# Varying a minibinder against a bacterial CULT domain protein

The target is a bacterial protein containing a CULT domain, and the sequence used here may represent only part of it.

Target sequence: MFLYISHHSNQIQNKTDFLRETSKEQEKVVDEEEVIVCRNCKSVITTLDKVISQNGKHIHFFVNPLGIIFEIGCFLSAKGCVETGDSTLEYTWFPGYEWRISTCSSCNLHLGWRYSSGAKSFYGLILERLLY

The site consists of the target's strand residues F61 to N64, G67 to I69 and E71, together with loop residues K57, P65 and L66. The binder is a helical protein of 69 residues.

Starting binder: NREERLRKMLRNMDESDLRSILIQLIRIRGKRLGDSEEERAQLAIVYDLSKEEMEEAIVIFVRELKRNQ

Here is the predicted structure of the unmutated complex.
Amino acid sequence: MFLYISHHSNQIQNKTDFLRETSKEQEKVVDEEEVIVCRNCKSVITTLDKVISQNGKHIHFFVNPLGIIFEIGCFLSAKGCVETGDSTLEYTWFPGYEWRISTCSSCNLHLGWRYSSGAKSFYGLILERLLY
Amino acid sequence: NREERLRKMLRNMDESDLRSILIQLIRIRGKRLGDSEEERAQLAIVYDLSKEEMEEAIVIFVRELKRNQ
């Protein structure tokens, strides 16, 4: 079976626009500490003001060696996560960044990875495992 | 079922994200099979596929990778 393609995209803007549109209808003050919680146990993982871009995008789609597709959001910090294992560059999706597995500190659900390169770090979190 | 959830996810993606996923799958398969010639041939045509062709190709690759575990 053989394969085919084509095109360009920007998903990060659509998520941001959705959140802004919801806020406009209520004239709500933008709450930079609006919480993002673990889907499984509802403990606080991070907040909306921690959203960042990496390589020009907040949202990335990555596939692991088993063919599992992850929708990853990039965050500057995620205080509700804990990391396990040693850092490694092996199979990293962000060139130059080592990663460690990040799990929910309360229920241990795998939420993503912490990426580090020298003094720089960020979290790549699996968006379907979070609730906004 | 899982395949139906995958198709729904892909339908809501734009073409550049679909292409990124498909390229990643082609490379994973090529590495698993050790067939760099087929991998290169598949990569060469990725930019010629329509959105629907990419969606279907991704489903086929994911199904193949699961079956060969």
């Amino acid at each position: 079976m053989f394969l085919y393609i084509s095109h360009h995209s920007n998903q990060i803007q659509n998520k941001t626009d959705f959140l802004r549109e919801t806020s406009k209808e209520q004239e709500k003050v933008v709450d930079e500490e609006e919480v993002i919680v673990c889907r499984n146990c509802k403990s606080v993982i991070t907040t909306l003001d921690k959203v960042i871009s990496q390589n020009g995008k907040h949202i990335h789609f990555f596939v692991n060696p088993l063919g599992i597709i992850f929708e990853i959001g990039c965050f500057l910090s995620a205080k509700g996560c804990v990391e396990t294992g040693d850092s490694t560059l092996e199979y990293t999706w962000f060139p130059g960044y080592e990663w460690r597995i990040s799990t929910c500190s309360s229920c241990n659900l795998h939420l993503g990875w912490r990426y580090s390169s020298g003094a720089k770090s960020f979290y790549g979190l699996i968006l379907e495992r979070l609730l906004y | 079922n899982r395949e139906e959830r995958l198709r729904k996810m892909l339908r809501n993606m734009d073409e550049s994200d679909l292409r990124s996923i498909l390229i990643q799958l082609i490379r994973i398969r090529g590495k698993r099979l050790g067939d760099s010639e087929e991998e290169r041939a598949q990569l060469a045509i990725v930019y010629d596929l329509s959105k629907e062709e990419m969606e279907e190709a991704i489903v086929i690759f994911v199904r193949e990778l699961k079956r060969n575990q």

All structures and binding effects here are model predictions, and experiments might show something different. Each variant is compared with the working design, the best one up to that point. Replacements always refer to the binder.

## R19K, V46F and F61L

What happens when the binder's R19, V46 and F61, none in steady contact with the target, are replaced together? The variant is predicted to bind more weakly and is set aside. The new residues make no steady contacts either. The pose shifts, but the contacts do not explain the loss.

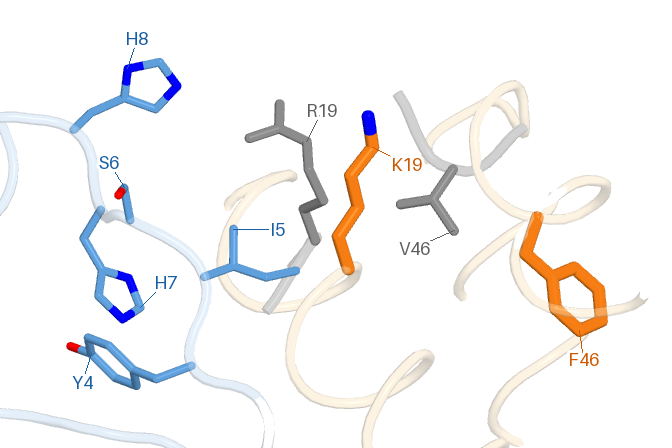
R19K and V46F are shown with target Y4 to H8, with old side chains gray, new ones orange and target residues blue. In every panel, a dashed line is a polar contact in that particular model; the text counts only contacts that most of the models share.

## L65Q

How does glutamine fare in place of helix 4's L65, which grazes target L66 and G67? The result is a predicted loss. The variant cannot be placed confidently on the target, so its contacts offer no reliable explanation.

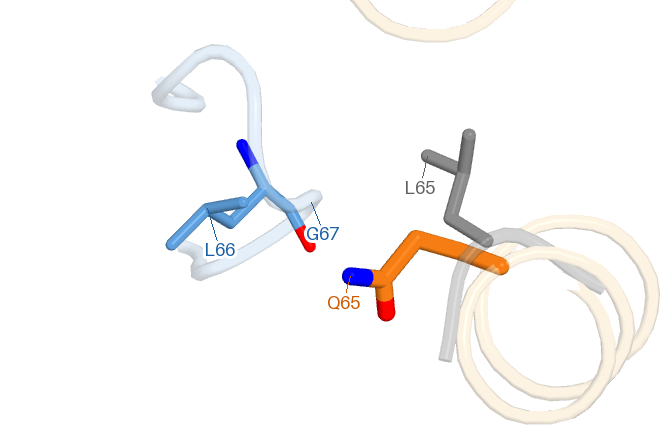
L65Q, laid onto the earlier pose, is shown with target L66 and G67.

## K66Q

Helix 4's K66 has no steady target contact, so what does removing its charge do? It is predicted to stabilize the complex, and the variant becomes the working design. In a different pose, Q66 lightly touches target L66, G67 and I68. A neutral amide may sit beside this uncharged stretch more easily than lysine.

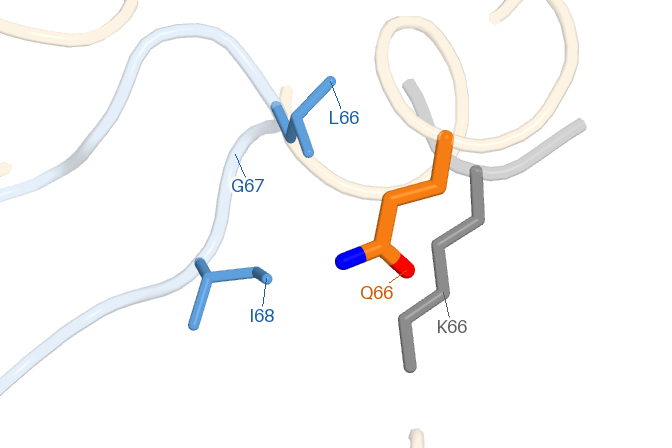
K66Q is shown with target L66, G67 and I68.

## M13E

The binder's loop residue M13 packs against target F61; how does glutamate compare? It brings a large predicted loss. E13 still meets that ring, but lies close to target E71. Repulsion between the acids, along with the cost of covering a charge with an aromatic side chain, is the likely reason.

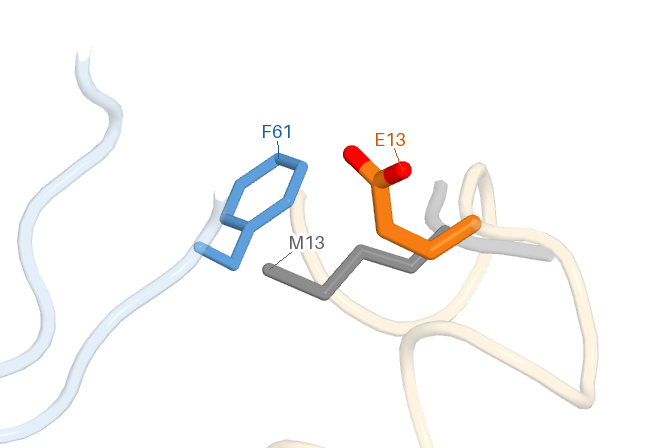
M13E is shown with target F61.

## R2E, N12R and I21L

Helix 1's R2 and N12 lack steady contacts, while helix 2's I21 packs against target F61, V63 and I69. What does replacing all three do? The variant is predicted to bind more tightly, and all three replacements are carried forward.

E2 makes no steady contact, R12 forms a salt bridge with target E71, and L21 keeps target V63 and I69. The binder's M9 now reaches target F61, and its Q66 hydrogen-bonds to the backbone of target G67. Charge pairing and rearranged packing could both contribute, but this variant cannot separate them.

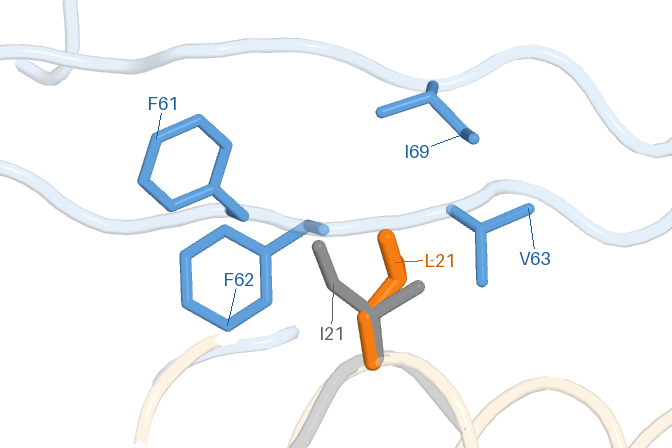
I21L is shown with target F61, F62, V63 and I69, with the old binder laid onto the new pose.

## R12Q, S16P and L25V

The binder's R12 pairs with target E71, its S16 hydrogen-bonds to target K57, and its L25 rests on target V63. What follows from changing them together? Predicted binding is about the same, and the working design stays. Q12 and P16 lose the polar contacts, V25 retains the packing, and the binder's Q66 settles against target G67. The lost bonds may be worth little, or other changes may offset them.

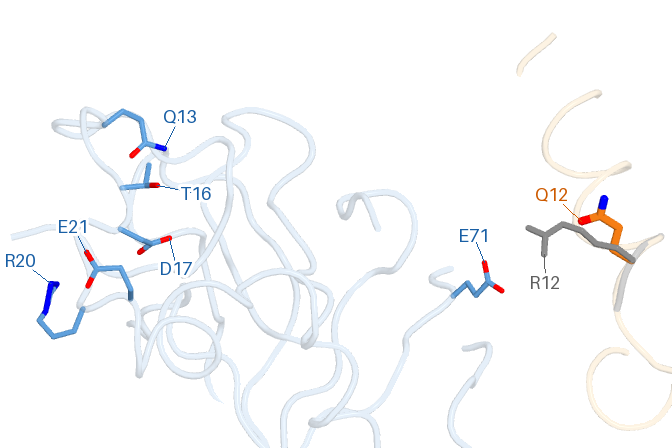
R12Q is shown with target residues including R20, E21 and E71.

## L65Q

With the binder's L65 now packed against target G67, what does glutamine do here? It is predicted to destabilize the complex. Q65 packs on that glycine and hydrogen-bonds to its backbone, but the binder's R32 and Q66 lose their bonds to the backbone of target P65 and G67, respectively. The new bond apparently fails to make up for the disturbance.

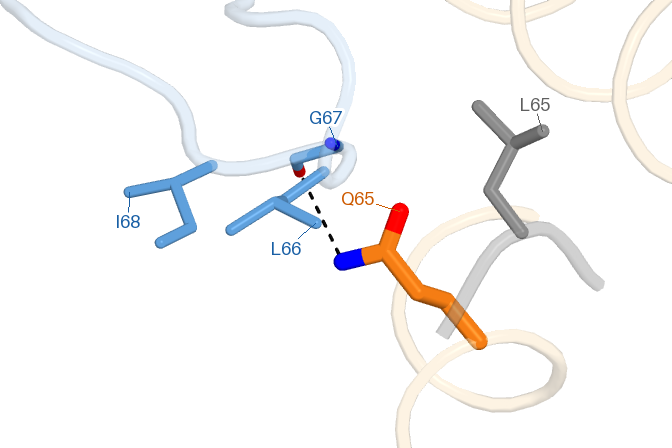
L65Q is shown with target L66, G67 and I68.

## I45R

What is the effect of arginine at helix 3's I45, which has no steady target contact? There is a predicted gain, and R45 joins the working design. It makes no steady contact either, so the interface contacts do not explain the result.

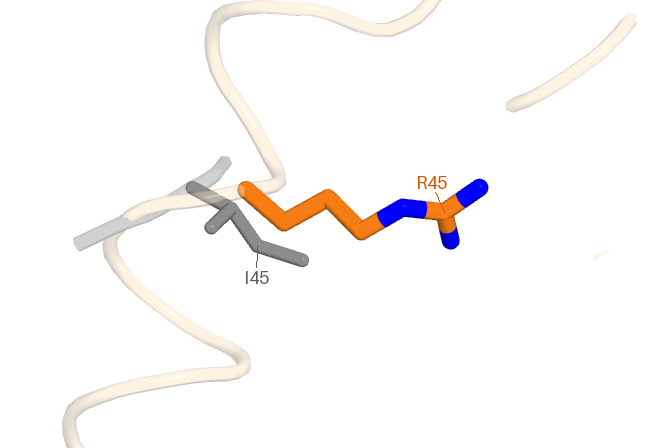
I45R is shown with no target residue close enough to draw.

## L65Q

The binder's L65 still packs on target G67; how does glutamine fare with R45 present? The variant is predicted to bind more weakly. Q65 bonds to the backbone of target G67 without packing on it, and the binder's R32 and Q66 again lose their backbone bonds. Leucine's nonpolar surface may seat helix 4 better here.

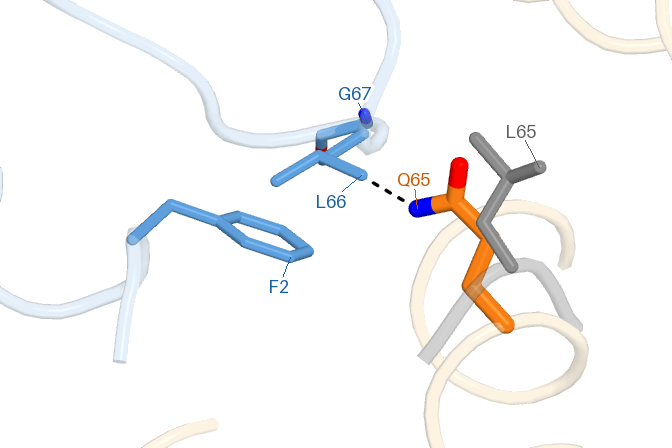
L65Q is shown with target F2, L66 and G67, with the old binder laid onto the new pose.

## S20D, I28L and D48S

The binder's I28 lies against target V63 and P65, while its S20 and D48 have no steady contacts. How do these replacements fare together? Predicted binding hardly changes, and none is kept. L28 covers the same target residues, and D20 and S48 remain out of steady contact. Leucine seems an adequate match for isoleucine on this patch.

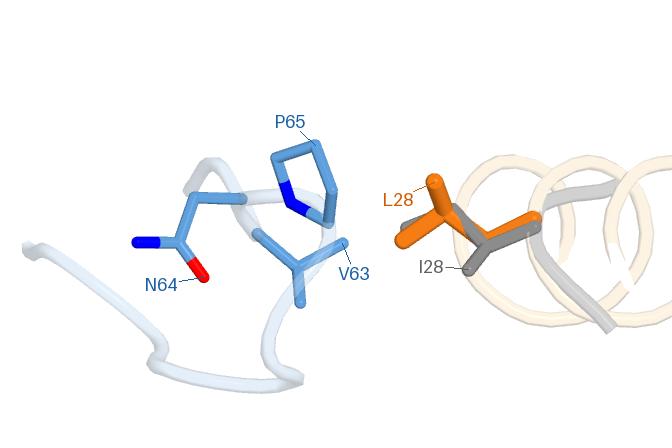
I28L is shown with target V63, N64 and P65.

## R32L

Helix 2's R32 hydrogen-bonds to the backbone of target P65, so what happens with leucine there? The complex is predicted to be about as stable, and R32 stays. L32 only brushes the proline and its side chain cannot hydrogen-bond, which suggests that the bond adds little.

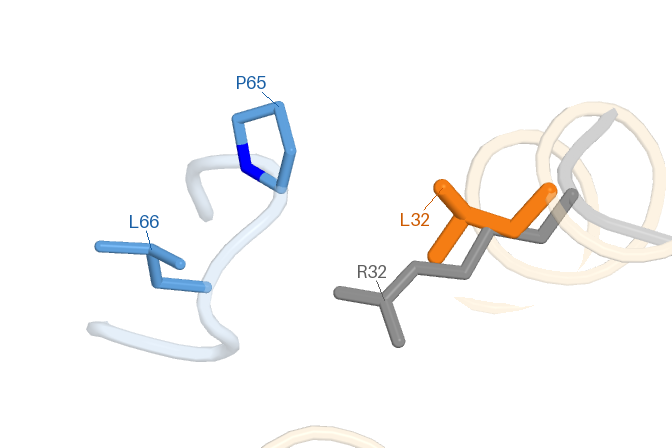
R32L is shown with target P65 and L66.

## R32L, K51R and L65Q

What comes of replacing the binder's R32, bonded to target P65, its K51, without steady contact, and its L65, packed on target G67? The combination gives a predicted loss. L32 and R51 have no steady contacts, Q65 just grazes target L66, and the binder's Q66 loses its backbone bond. Given the single replacements, L65Q is the likeliest cause.

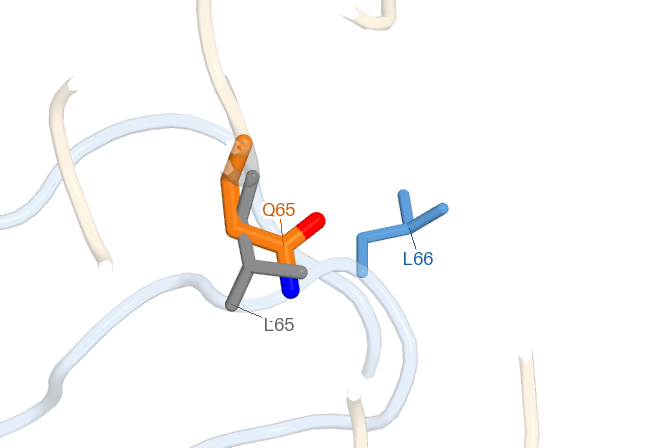
L65Q is shown with target L66, with the old binder laid onto the new pose.

## Q24M, L25K and V62F

The binder's Q24 hydrogen-bonds to the backbone of target F61 and V63 and packs on target F62 and V63. Its L25 also meets target V63, and its V62 skims target G67 and I69. What if all three change?

The variant is predicted to bind far more weakly, and no pose can be trusted. Lost hydrogen bonds, a charge on a nonpolar patch and a bulky ring are all possible causes that cannot be told apart here.

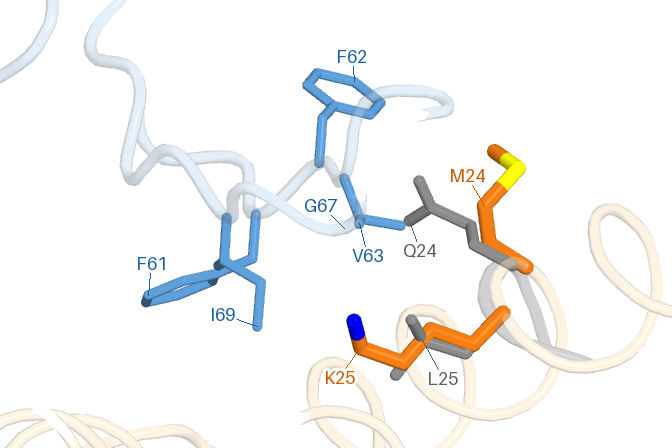
Q24M and L25K, laid onto the earlier pose, are shown with target F61, F62, V63, G67 and I69.

## I58K

Helix 4's I58 lightly touches target I69; what does lysine do in its place? It is predicted to destabilize the complex greatly. K58 has no steady contact, although the binder's D14 gains a salt bridge with target K57 and its Q69 bonds to the backbone of target L66. So light an original contact hardly explains the loss; isoleucine may also support the binder's own core.

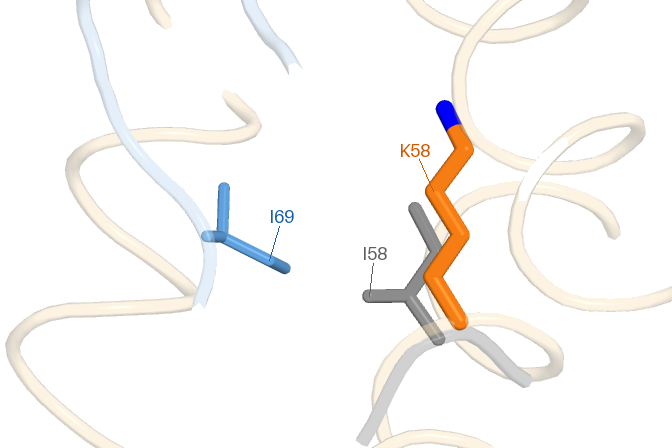
I58K is shown with target I69.

## I28F

How does an aromatic ring compare with the binder's I28, which packs on target V63 and P65? The outcome is a predicted loss. F28 keeps those contacts and adds target N64 and Y91, while the binder's L21 reaches target F62 and its R32 loses its backbone bond. The ring may be too bulky for helix 2 to sit comfortably.

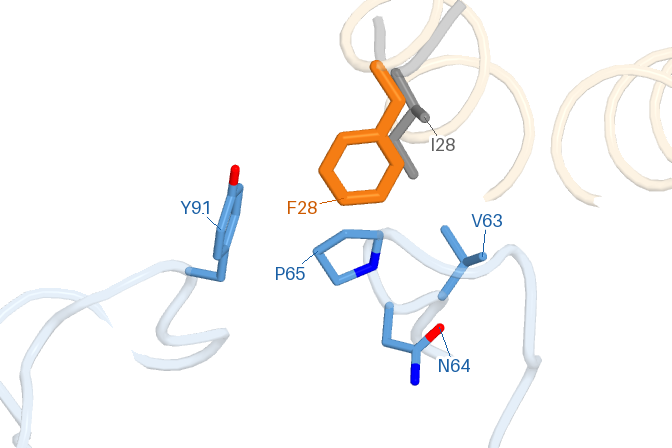
I28F is shown with target V63, N64, P65 and Y91.

## Q24L

The binder's Q24 both packs on the target's F61 to V63 stretch and bonds to its backbone. What does leucine do there? The variant is predicted to bind more weakly. L24 still packs on target F62 and V63, and the binder's L21 gains target F62, but the hydrogen bonds are gone. Glutamine's amide probably satisfies exposed backbone groups that leucine can only cover.

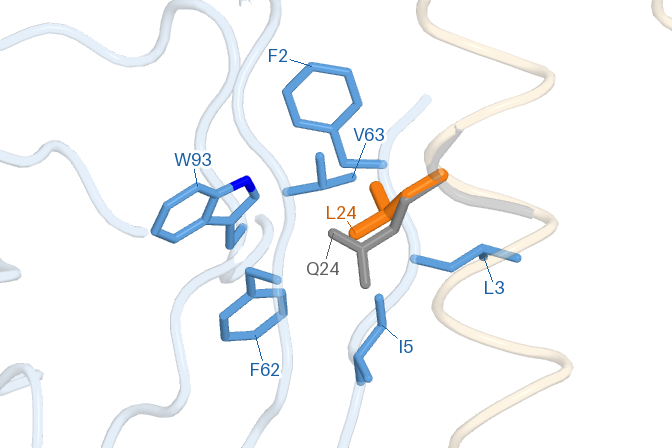
Q24L is shown with target residues including F62, V63 and W93, with the old binder laid onto the new pose.

## L25A

What happens when the binder's L25, packed on target V63, shrinks to alanine? Predicted binding is essentially unchanged, and L25 stays. A25 scarcely reaches the valine, but the binder's L21, I28 and V62 gain packing on target F62, N64 and I69, respectively. These neighbors may compensate for the smaller side chain.

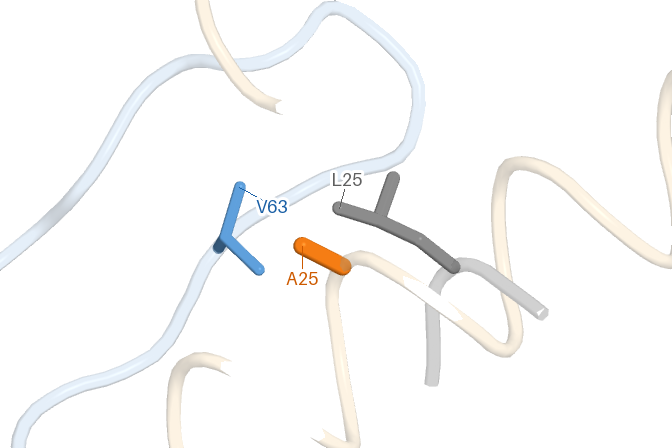
L25A is shown with target V63.

## L21I

The binder's L21 packs on target V63 and I69; how does the original isoleucine compare? It is predicted to destabilize the complex. I21 touches target F61 and F62 as well, but the binder's Q24 loses its bond to target F61 and its packing on target F62, and its Q66 loses its bond to target G67. Branching close to the backbone may push these neighbors out of position. This supports a role for leucine in the earlier combined gain.

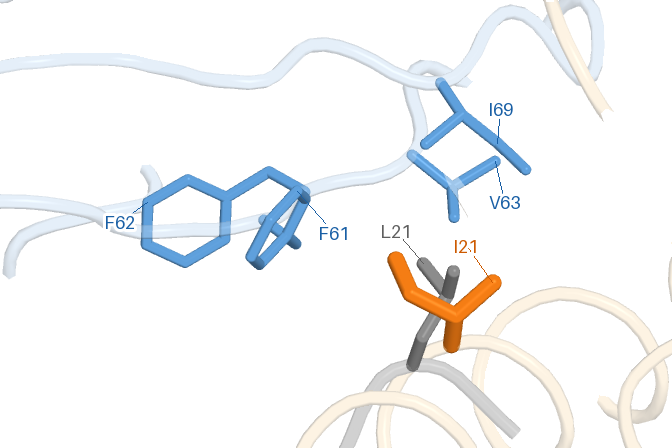
L21I is shown with target F61, F62, V63 and I69.

## What this target wants from a binder

The best design overall carries R2E, N12R, I21L, I45R and K66Q. It shows a large predicted gain over the start, and its interface is modelled with confidence.

Final binder: NEEERLRKMLRRMDESDLRSLLIQLIRIRGKRLGDSEEERAQLARVYDLSKEEMEEAIVIFVRELQRNQ

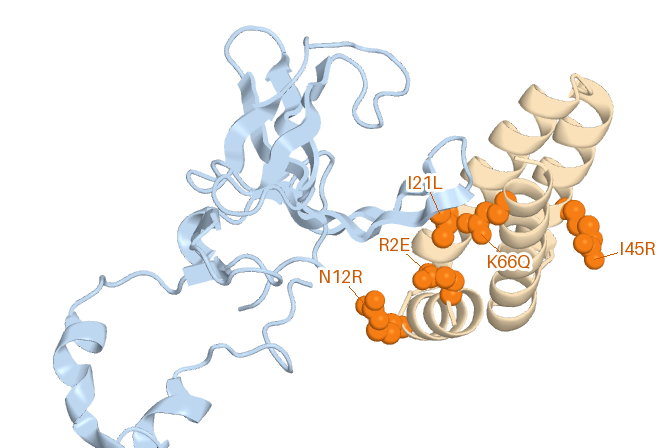
The final complex is shown with the target pale blue, the binder pale orange and the changed side chains as orange spheres.

The predictions favor nonpolar cover for target F61, V63, P65 and I69, supplied by the binder's M9, M13, L21, L25 and I28. Leucine is preferred to isoleucine at 21, position 25 tolerates smaller nonpolar residues, and position 28 suits a medium aliphatic side chain. Glutamine at 24 is favored, probably for its bonds to the target's strand backbone. On helix 4, the predictions prefer I58, together with L65 and Q66 beside target G67.

The binder's R12 and D17 pair with target E71 and K57, though neither salt bridge was tested alone, and its R32 appears dispensable. R45 is favored for reasons the contacts do not reveal. The predictions argue against an acid at binder position 13, leucine at 24, phenylalanine at 28, lysine at 58 and glutamine at 65, even where such a replacement adds contacts.